# Reading a minibinder interface, mutation by mutation

The target is a nuclear pore complex-like protein from Asinivirinae, possibly just one domain of it: MFPVNQVILGGGDPLLSTTSVGSNIEEQIQFLEKQKQLLENAKQQRMQQMTQPQVQQPPQKLIWDDIDSEIEPMTDEQKNMLFQDEDYVDTYNKLQGLVQAEILNLVKGRIEGTQEGKDLLTHQLKIVKKLKGKIIDTTNKEMEMFRRFREFSKSNPNVTYEEFIKANM

The starting design is an 84-residue helical minibinder: MSRRDRILLLELINVVLVSMLELIKAESASEVREIGRELMEAADEYIERLEAGGDKEAVEIGRQLKQAGRNVVEMKLRVQEAKE

Backbone model:
Amino acid sequence: MFPVNQVILGGGDPLLSTTSVGSNIEEQIQFLEKQKQLLENAKQQRMQQMTQPQVQQPPQKLIWDDIDSEIEPMTDEQKNMLFQDEDYVDTYNKLQGLVQAEILNLVKGRIEGTQEGKDLLTHQLKIVKKLKGKIIDTTNKEMEMFRRFREFSKSNPNVTYEEFIKANM
Amino acid sequence: MSRRDRILLLELINVVLVSMLELIKAESASEVREIGRELMEAADEYIERLEAGGDKEAVEIGRQLKQAGRNVVEMKLRVQEAKE
């Protein structure tokens, strides 16, 4: 079971387009691993707070503050390349799915106050899932169009993606 | 909706989902307030960037995502304050 990494929250994102995109996939793997490490560190800090209350000043900070301080924000170009990578998109969706499943398990298996509280959490999760569905459907259509273009290009190397899209609309 | 706006919204969804998980696990009103404050600040940053893009549908989706997170924060805060 993989806990979902903290968000790809660039915070002050994209003012930093300093890095070439030559190793985008490897940089994304490192980013996901850094997200995973920060999540594990946060879990350890919670356990240590039960035994070491003098942990610096972390109780007021969430783990994505640490992400901002340790991980450079990705540029829009780097993000576009990552979301064109099917393995990355699959991993990203699986990680989000694990978070959603854990939320559902906690709602079903634990008392969060009243039944009204459980119903509210479930309702909010459904809203988020519905909104994600609208965004993912658009992304899947775009990825399918790219896949069709790559296949078409094998027999038509001089046709650009823009020309392909216009011809297929 | 541009590709940039879609990516921003996917990132905001991740923020909201992770924050919901942390809110469910939170064991004090102080934790809930901190998670909520940081979630609202992060969501506002994403919404500001979406507003700069000019796509009203993207902005509305971002606002609904923020509100979903706020609703969970407010519910959990009431639960924790009642226990204290």

The site is mostly helical, mixing hydrophobic target residues such as Phe83, Ile103 and Ile135 with polar ones such as Gln96, Gln124 and Glu142. The binder meets it mainly through helices 1 and 3, and all mutations are in the binder. Every structure and binding outcome here is a computational estimate, and none has been measured.

## Step 1

Q: What do R3W, R6Q, N71H and M75E do to the starting design?

A: Predicted binding is about unchanged, and the start remains the running best. Both arginines lose their salt bridges to target Glu142, and the binder adopts a different pose, with Trp3 against target Glu112 and Gln6 against Gly117. His71 and Glu75 now meet target Ile136. Similar outcomes can hide different interfaces.

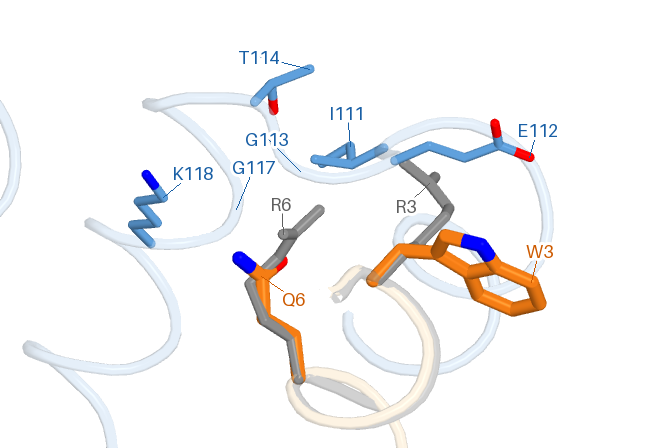
R3W and R6Q near target Glu112 and Gly117, with the old binder overlaid on the new pose; old side chains are gray, new ones orange and target residues blue. These views use one predicted model apiece and draw its polar contacts as dashes; the discussion ignores those that don't recur across predictions.

## Step 2

Q: How do V18I, A42T and R49K fare?

A: The predicted effect is negative, and no reliable pose emerges. Val18 only grazes target Val99, Ala42 has no steady partner, and Lys49 keeps the positive charge that Arg49 places near target Lys79. These contacts do not explain the loss.

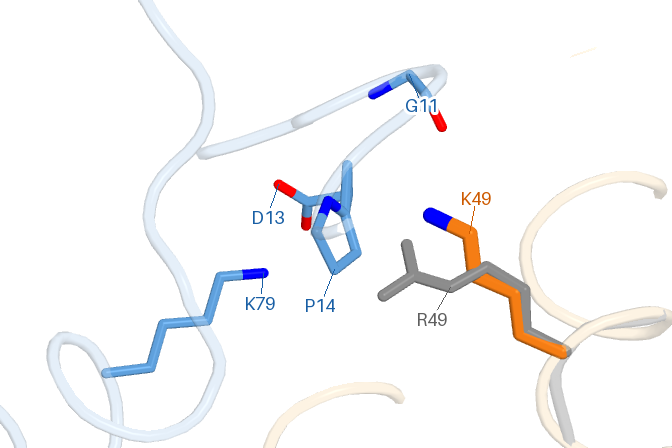
R49K, overlaid on the earlier pose near target Lys79.

## Step 3

Q: What about E22M, E57S and L65N?

A: They are expected to hurt, leaving the binder's placement uncertain. Neither glutamate holds the target steadily, but Leu65 in helix 3 rests on target Val128 and Leu131. A polar asparagine plausibly suits that greasy surface poorly.

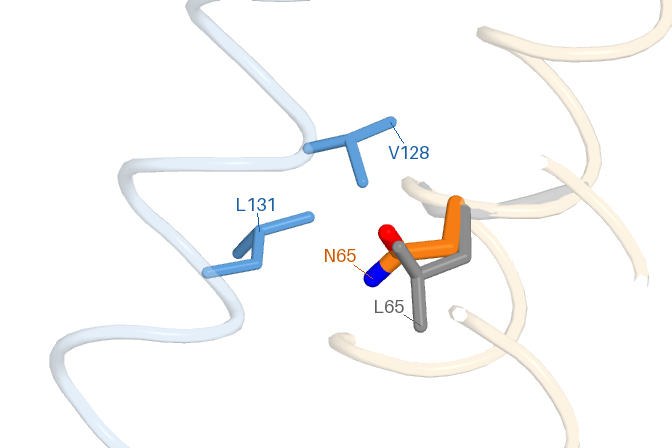
L65N, overlaid on the earlier pose beside target Val128 and Leu131.

## Step 4

Q: Suppose we make R6E, L10A, S19K and Y46F?

A: This set is predicted to weaken binding, with no dependable pose. Glu6 would put a negative charge where Arg6 pairs with target Glu142, and Ala10 removes most of a side chain lying against target Ile135. Either could matter; positions 19 and 46 have no steady contacts.

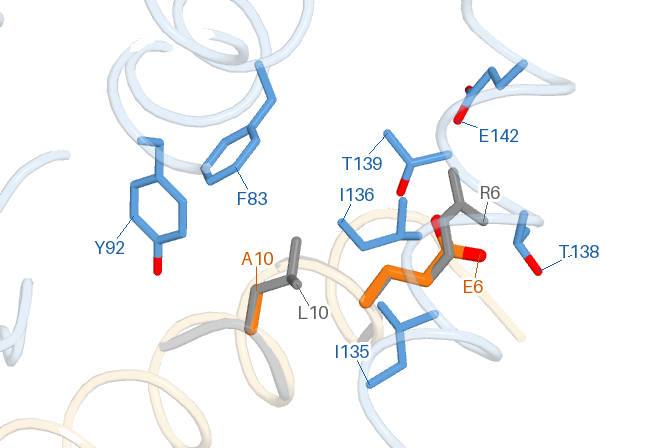
R6E and L10A, overlaid on the earlier pose near target Ile135 and Glu142.

## Step 5

Q: Where do L9R, I24V and E34M take us?

A: The variant is inferior by the score and cannot be placed with confidence. Arg9 brings charge to a hydrophobic contact with target Ile135, while Val24 shortens a side chain nestled among target Ile103, Leu106 and Leu121. Glu34 has no steady partner, so lost packing is the likelier cause.

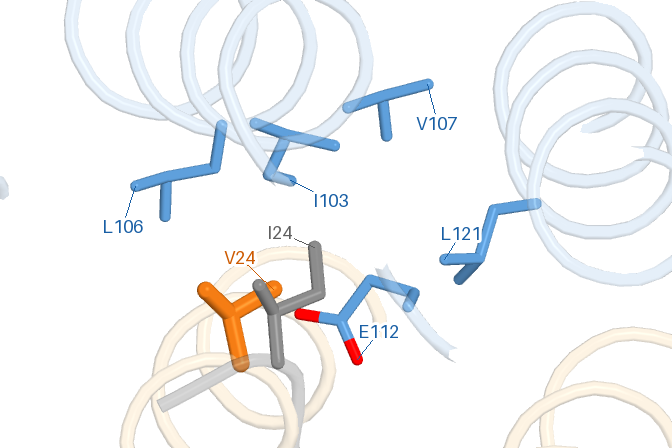
I24V, overlaid on the earlier pose among target Ile103, Leu106 and Leu121.

## Step 6

Q: What follows from E22K and M75Y?

A: The predicted effect is strongly positive, and this becomes the running best. Like the methionine, Tyr75 lies on target Gly117 and Leu120; a flat ring may fit well over glycine, which has no side chain. The pose shifts, and binder Arg78 gains a salt bridge to target Glu116. Position 22 makes no steady contact either way, but the credit cannot be divided.

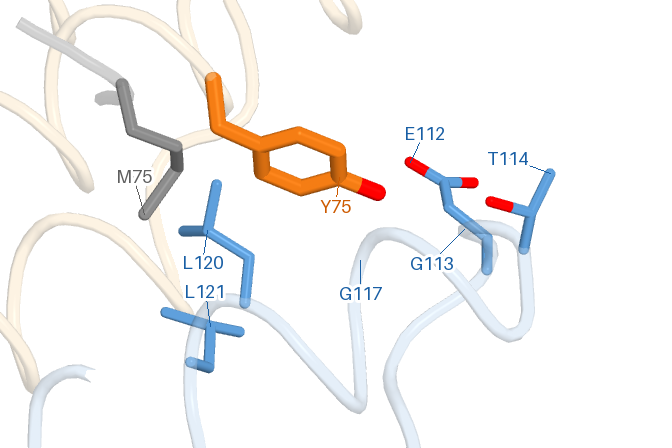
M75Y beside target Gly117 and Leu120.

## Step 7

Q: With Lys22 and Tyr75 in place, how do L21H and A68N fare?

A: They are expected to hurt badly, and the pose becomes uncertain. Leu21 covers target Val99 and Ile103, while Ala68 just brushes target Gln124 and Val128. Histidine may be too polar for the first spot, and asparagine may crowd the second.

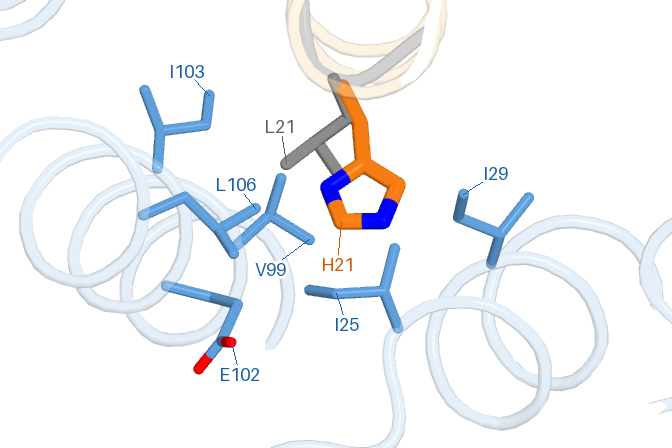
L21H, overlaid on the earlier pose near target Val99 and Ile103.

## Step 8

Q: And I7D, I13V, I24L and Y75H?

A: The result is far inferior by the score, without a trustworthy pose. Ile7 has no steady contact in the running best. The other mutations trim Ile13 against target Val128 and Lys132, reshape Ile24 against Ile103 and Leu106, and shrink the ring over Gly117 and Leu120. No single cause stands out.

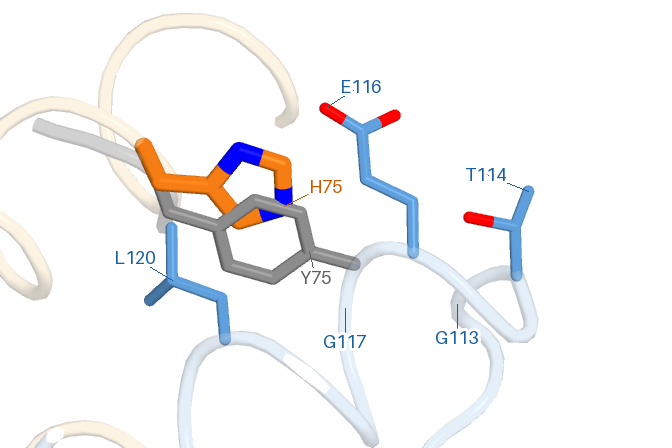
Y75H, overlaid on the earlier pose near target Gly117 and Leu120.

## Step 9

Q: What happens with I13V, L17N, A42S and E48S?

A: They are predicted to strengthen binding, and all carry forward. Leu17 lay against target Gln100, Ile103 and Val128; Asn17 instead hydrogen-bonds to Gln96 and Gln100. Pairing amide with amide may explain the gain, though it is not tested alone. Val13 keeps target Lys132, and neither serine has a steady partner. Binder Glu57 gains a salt bridge to target Lys134, while Arg78 loses its own.

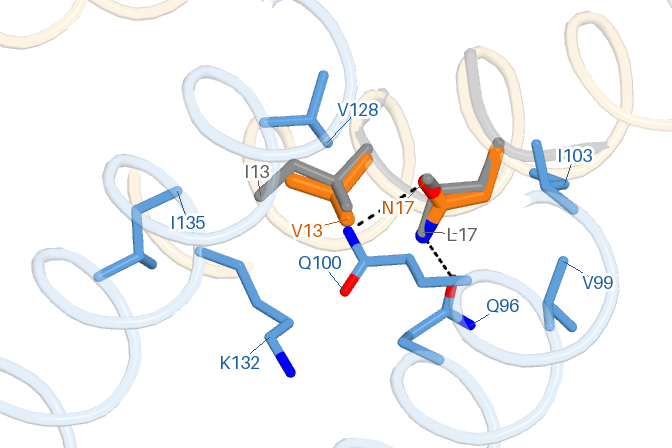
L17N and I13V near target Gln96, Gln100 and Lys132, with the old binder overlaid on the new pose.

## Step 10

Q: What do A68I and N71K do in helix 3?

A: The predicted effect is strongly negative, with no secure placement. Asn71 hydrogen-bonds to target Gln124, a fit the longer, charged lysine may not reproduce. Ala68 skims target Gln124, Ile127 and Val128, where isoleucine may lack room.

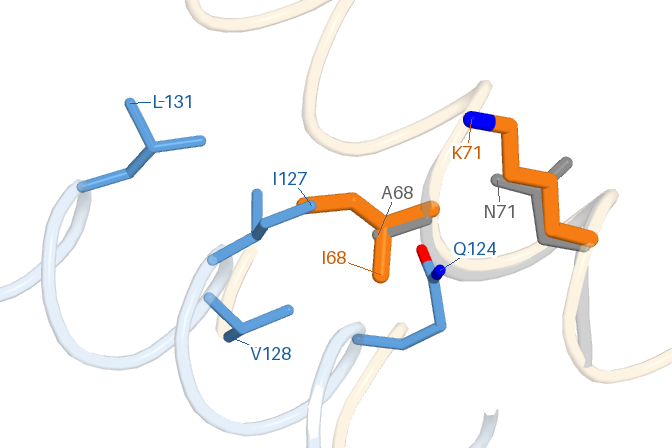
A68I and N71K, overlaid on the earlier pose near target Gln124 and Val128.

## Step 11

Q: How about I7A, L9H and L65E?

A: These are predicted to weaken binding sharply, and no reliable pose is found. Ile7 now rests on target Lys79 and Phe83, Leu9 on Ile135, and Leu65 on Val128 and Leu131. Smaller or more polar replacements probably erode this hydrophobic packing.

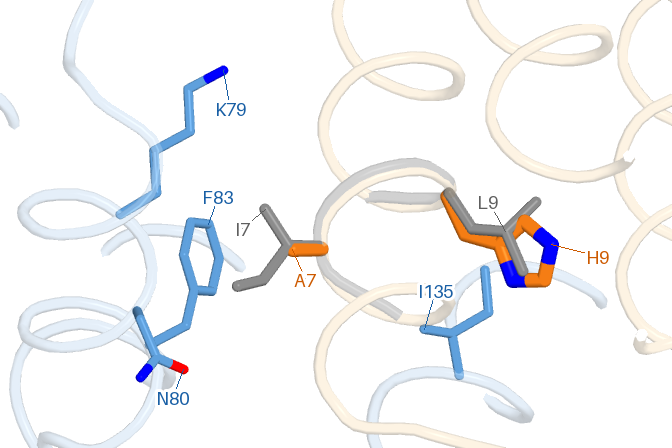
I7A and L9H, overlaid on the earlier pose near target Phe83 and Ile135.

## Step 12

Q: What comes of K22I, I24Y and Y75H?

A: They are expected to hurt considerably, leaving the pose in doubt. Lys22 scarcely reaches target Asp65. Ile24 fits among target Leu106, Val107 and Leu121, where tyrosine may be too bulky, and His75 offers less surface to target Gly117, Leu120 and Leu121.

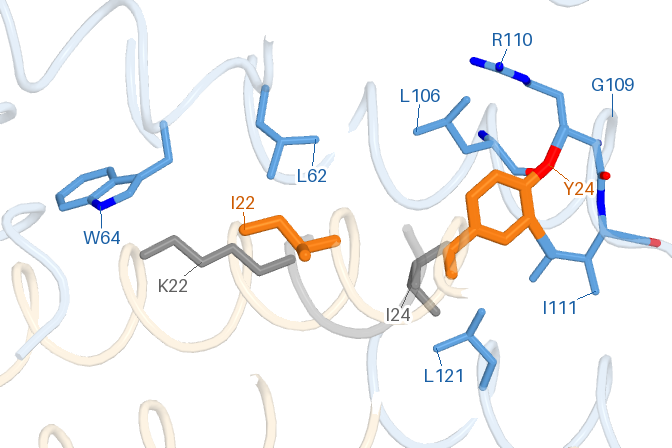
I24Y and K22I near target Trp64, Leu106 and Leu121.

## Step 13

Q: What if we try R6Y and E57L?

A: By the score, the pair is far inferior, and its placement is unreliable. Arg6 hydrogen-bonds to target Thr139 and pairs with Glu142, while Glu57 pairs with target Lys134. Neutral replacements can form neither salt bridge, a likely reason for the loss.

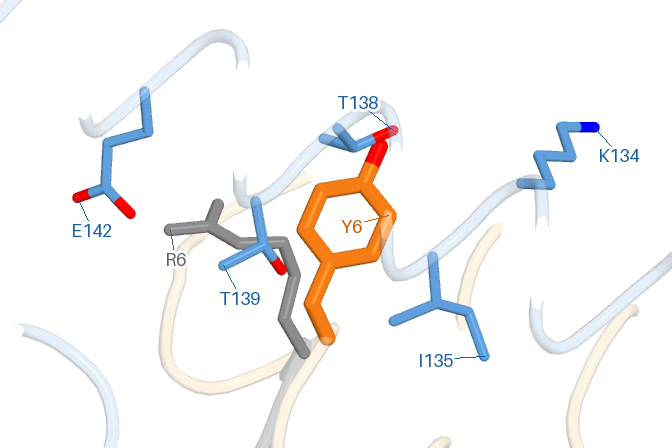
R6Y, overlaid on the earlier pose near target Thr139 and Glu142.

## Step 14

Q: How do L10F, I24A and N71H compare?

A: The predicted effect is heavily negative, with no convincing pose. Leu10 sits among target Phe83, Tyr92, Ile135 and Ile136, which may not accommodate phenylalanine. Ala24 would leave a gap by target Leu106, and His71 may disturb the hydrogen bond to target Gln124.

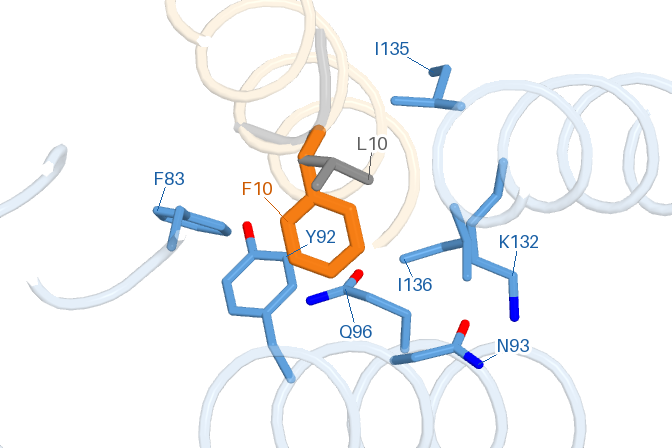
L10F, overlaid on the earlier pose among target Phe83, Tyr92 and Ile135.

## Step 15

Q: What do we get from L21Y and I24L?

A: They are predicted to weaken binding greatly. Tyr21 keeps target Glu102 and Ile103 and adds Leu106, while Leu24 trades target Val107 and Leu121 for Ile103 and Glu112. The pose shifts: binder Ile7 leaves target Lys79, Ile61 leaves Lys134, and Leu10 loses its backbone hydrogen bond to Tyr92. Local gains seem to come at a distant cost.

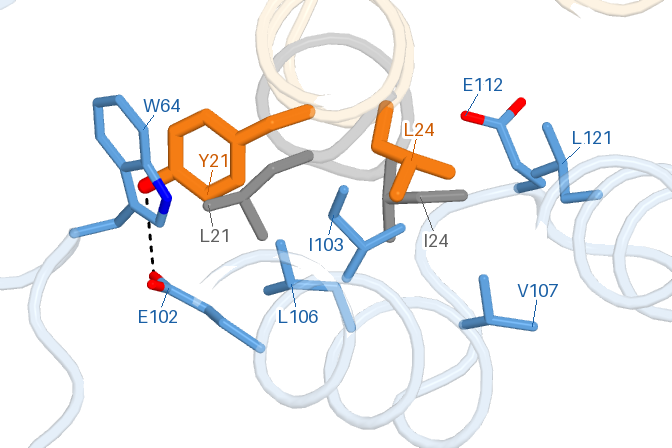
L21Y and I24L near target Ile103, Leu106 and Leu121.

## Step 16

Q: What is the effect of R4Q, V13I and E38K?

A: They are expected to help, and all are kept. Restored Ile13 touches target Lys132, as valine did. Gln4 grazes target Asp76, where Arg4 had no steady contact by this stage, and position 38 stays without a partner. Binder Met1 gains target Ile135 and Leu21 regains Val99, so the benefit may be indirect.

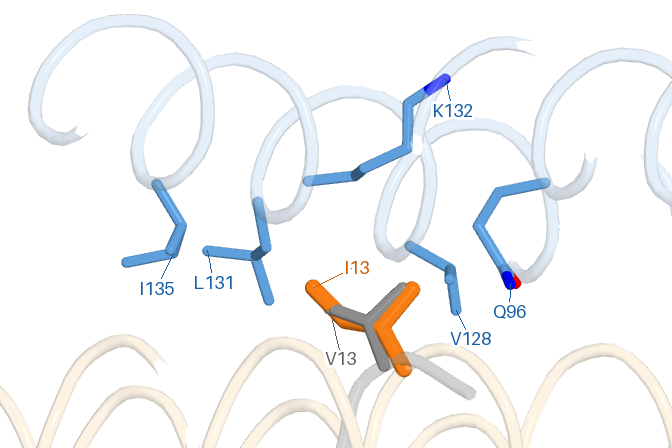
V13I near target Val128 and Lys132.

## What this target wants

The best design overall comes from step 16. It carries R4Q, L17N, E22K, E38K, A42S, E48S and M75Y, has a confidently modelled interface, and is far superior to the start by the score.

Its sequence is: MSRQDRILLLELINVVNVSMLKLIKAESASEVREIGRKLMESADEYISRLEAGGDKEAVEIGRQLKQAGRNVVEYKLRVQEAKE

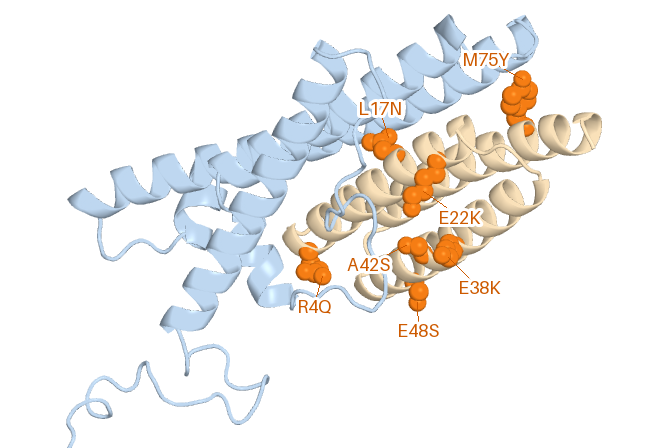
The final complex, with the target pale blue, the binder pale orange and side chains that differ from the start as orange spheres.

The predictions favor aliphatic side chains along the hydrophobic track: binder Ile7, Leu9 and Leu10 around target Phe83 and Ile135, Leu21 and Ile24 around Ile103 and Leu106, and Leu65 on Val128 and Leu131. They also favor tyrosine at binder position 75, over target Gly117 and Leu120.

Polar positions do best in the models with matched partners: binder Asn14 and Asn17 with target Gln96, Asn17 also with Gln100, Asn71 with Gln124, Arg3 and Arg6 with Glu142, and Glu57 with Lys134.

Because mutations come in groups, the cautions are inferences. The predictions argue against polar replacements at binder positions 9, 21 and 65, resizing Leu10, enlarging Ala68, or removing the charge of Arg6. Above all, they favor keeping Ile24, since every variant that replaces it fares worse.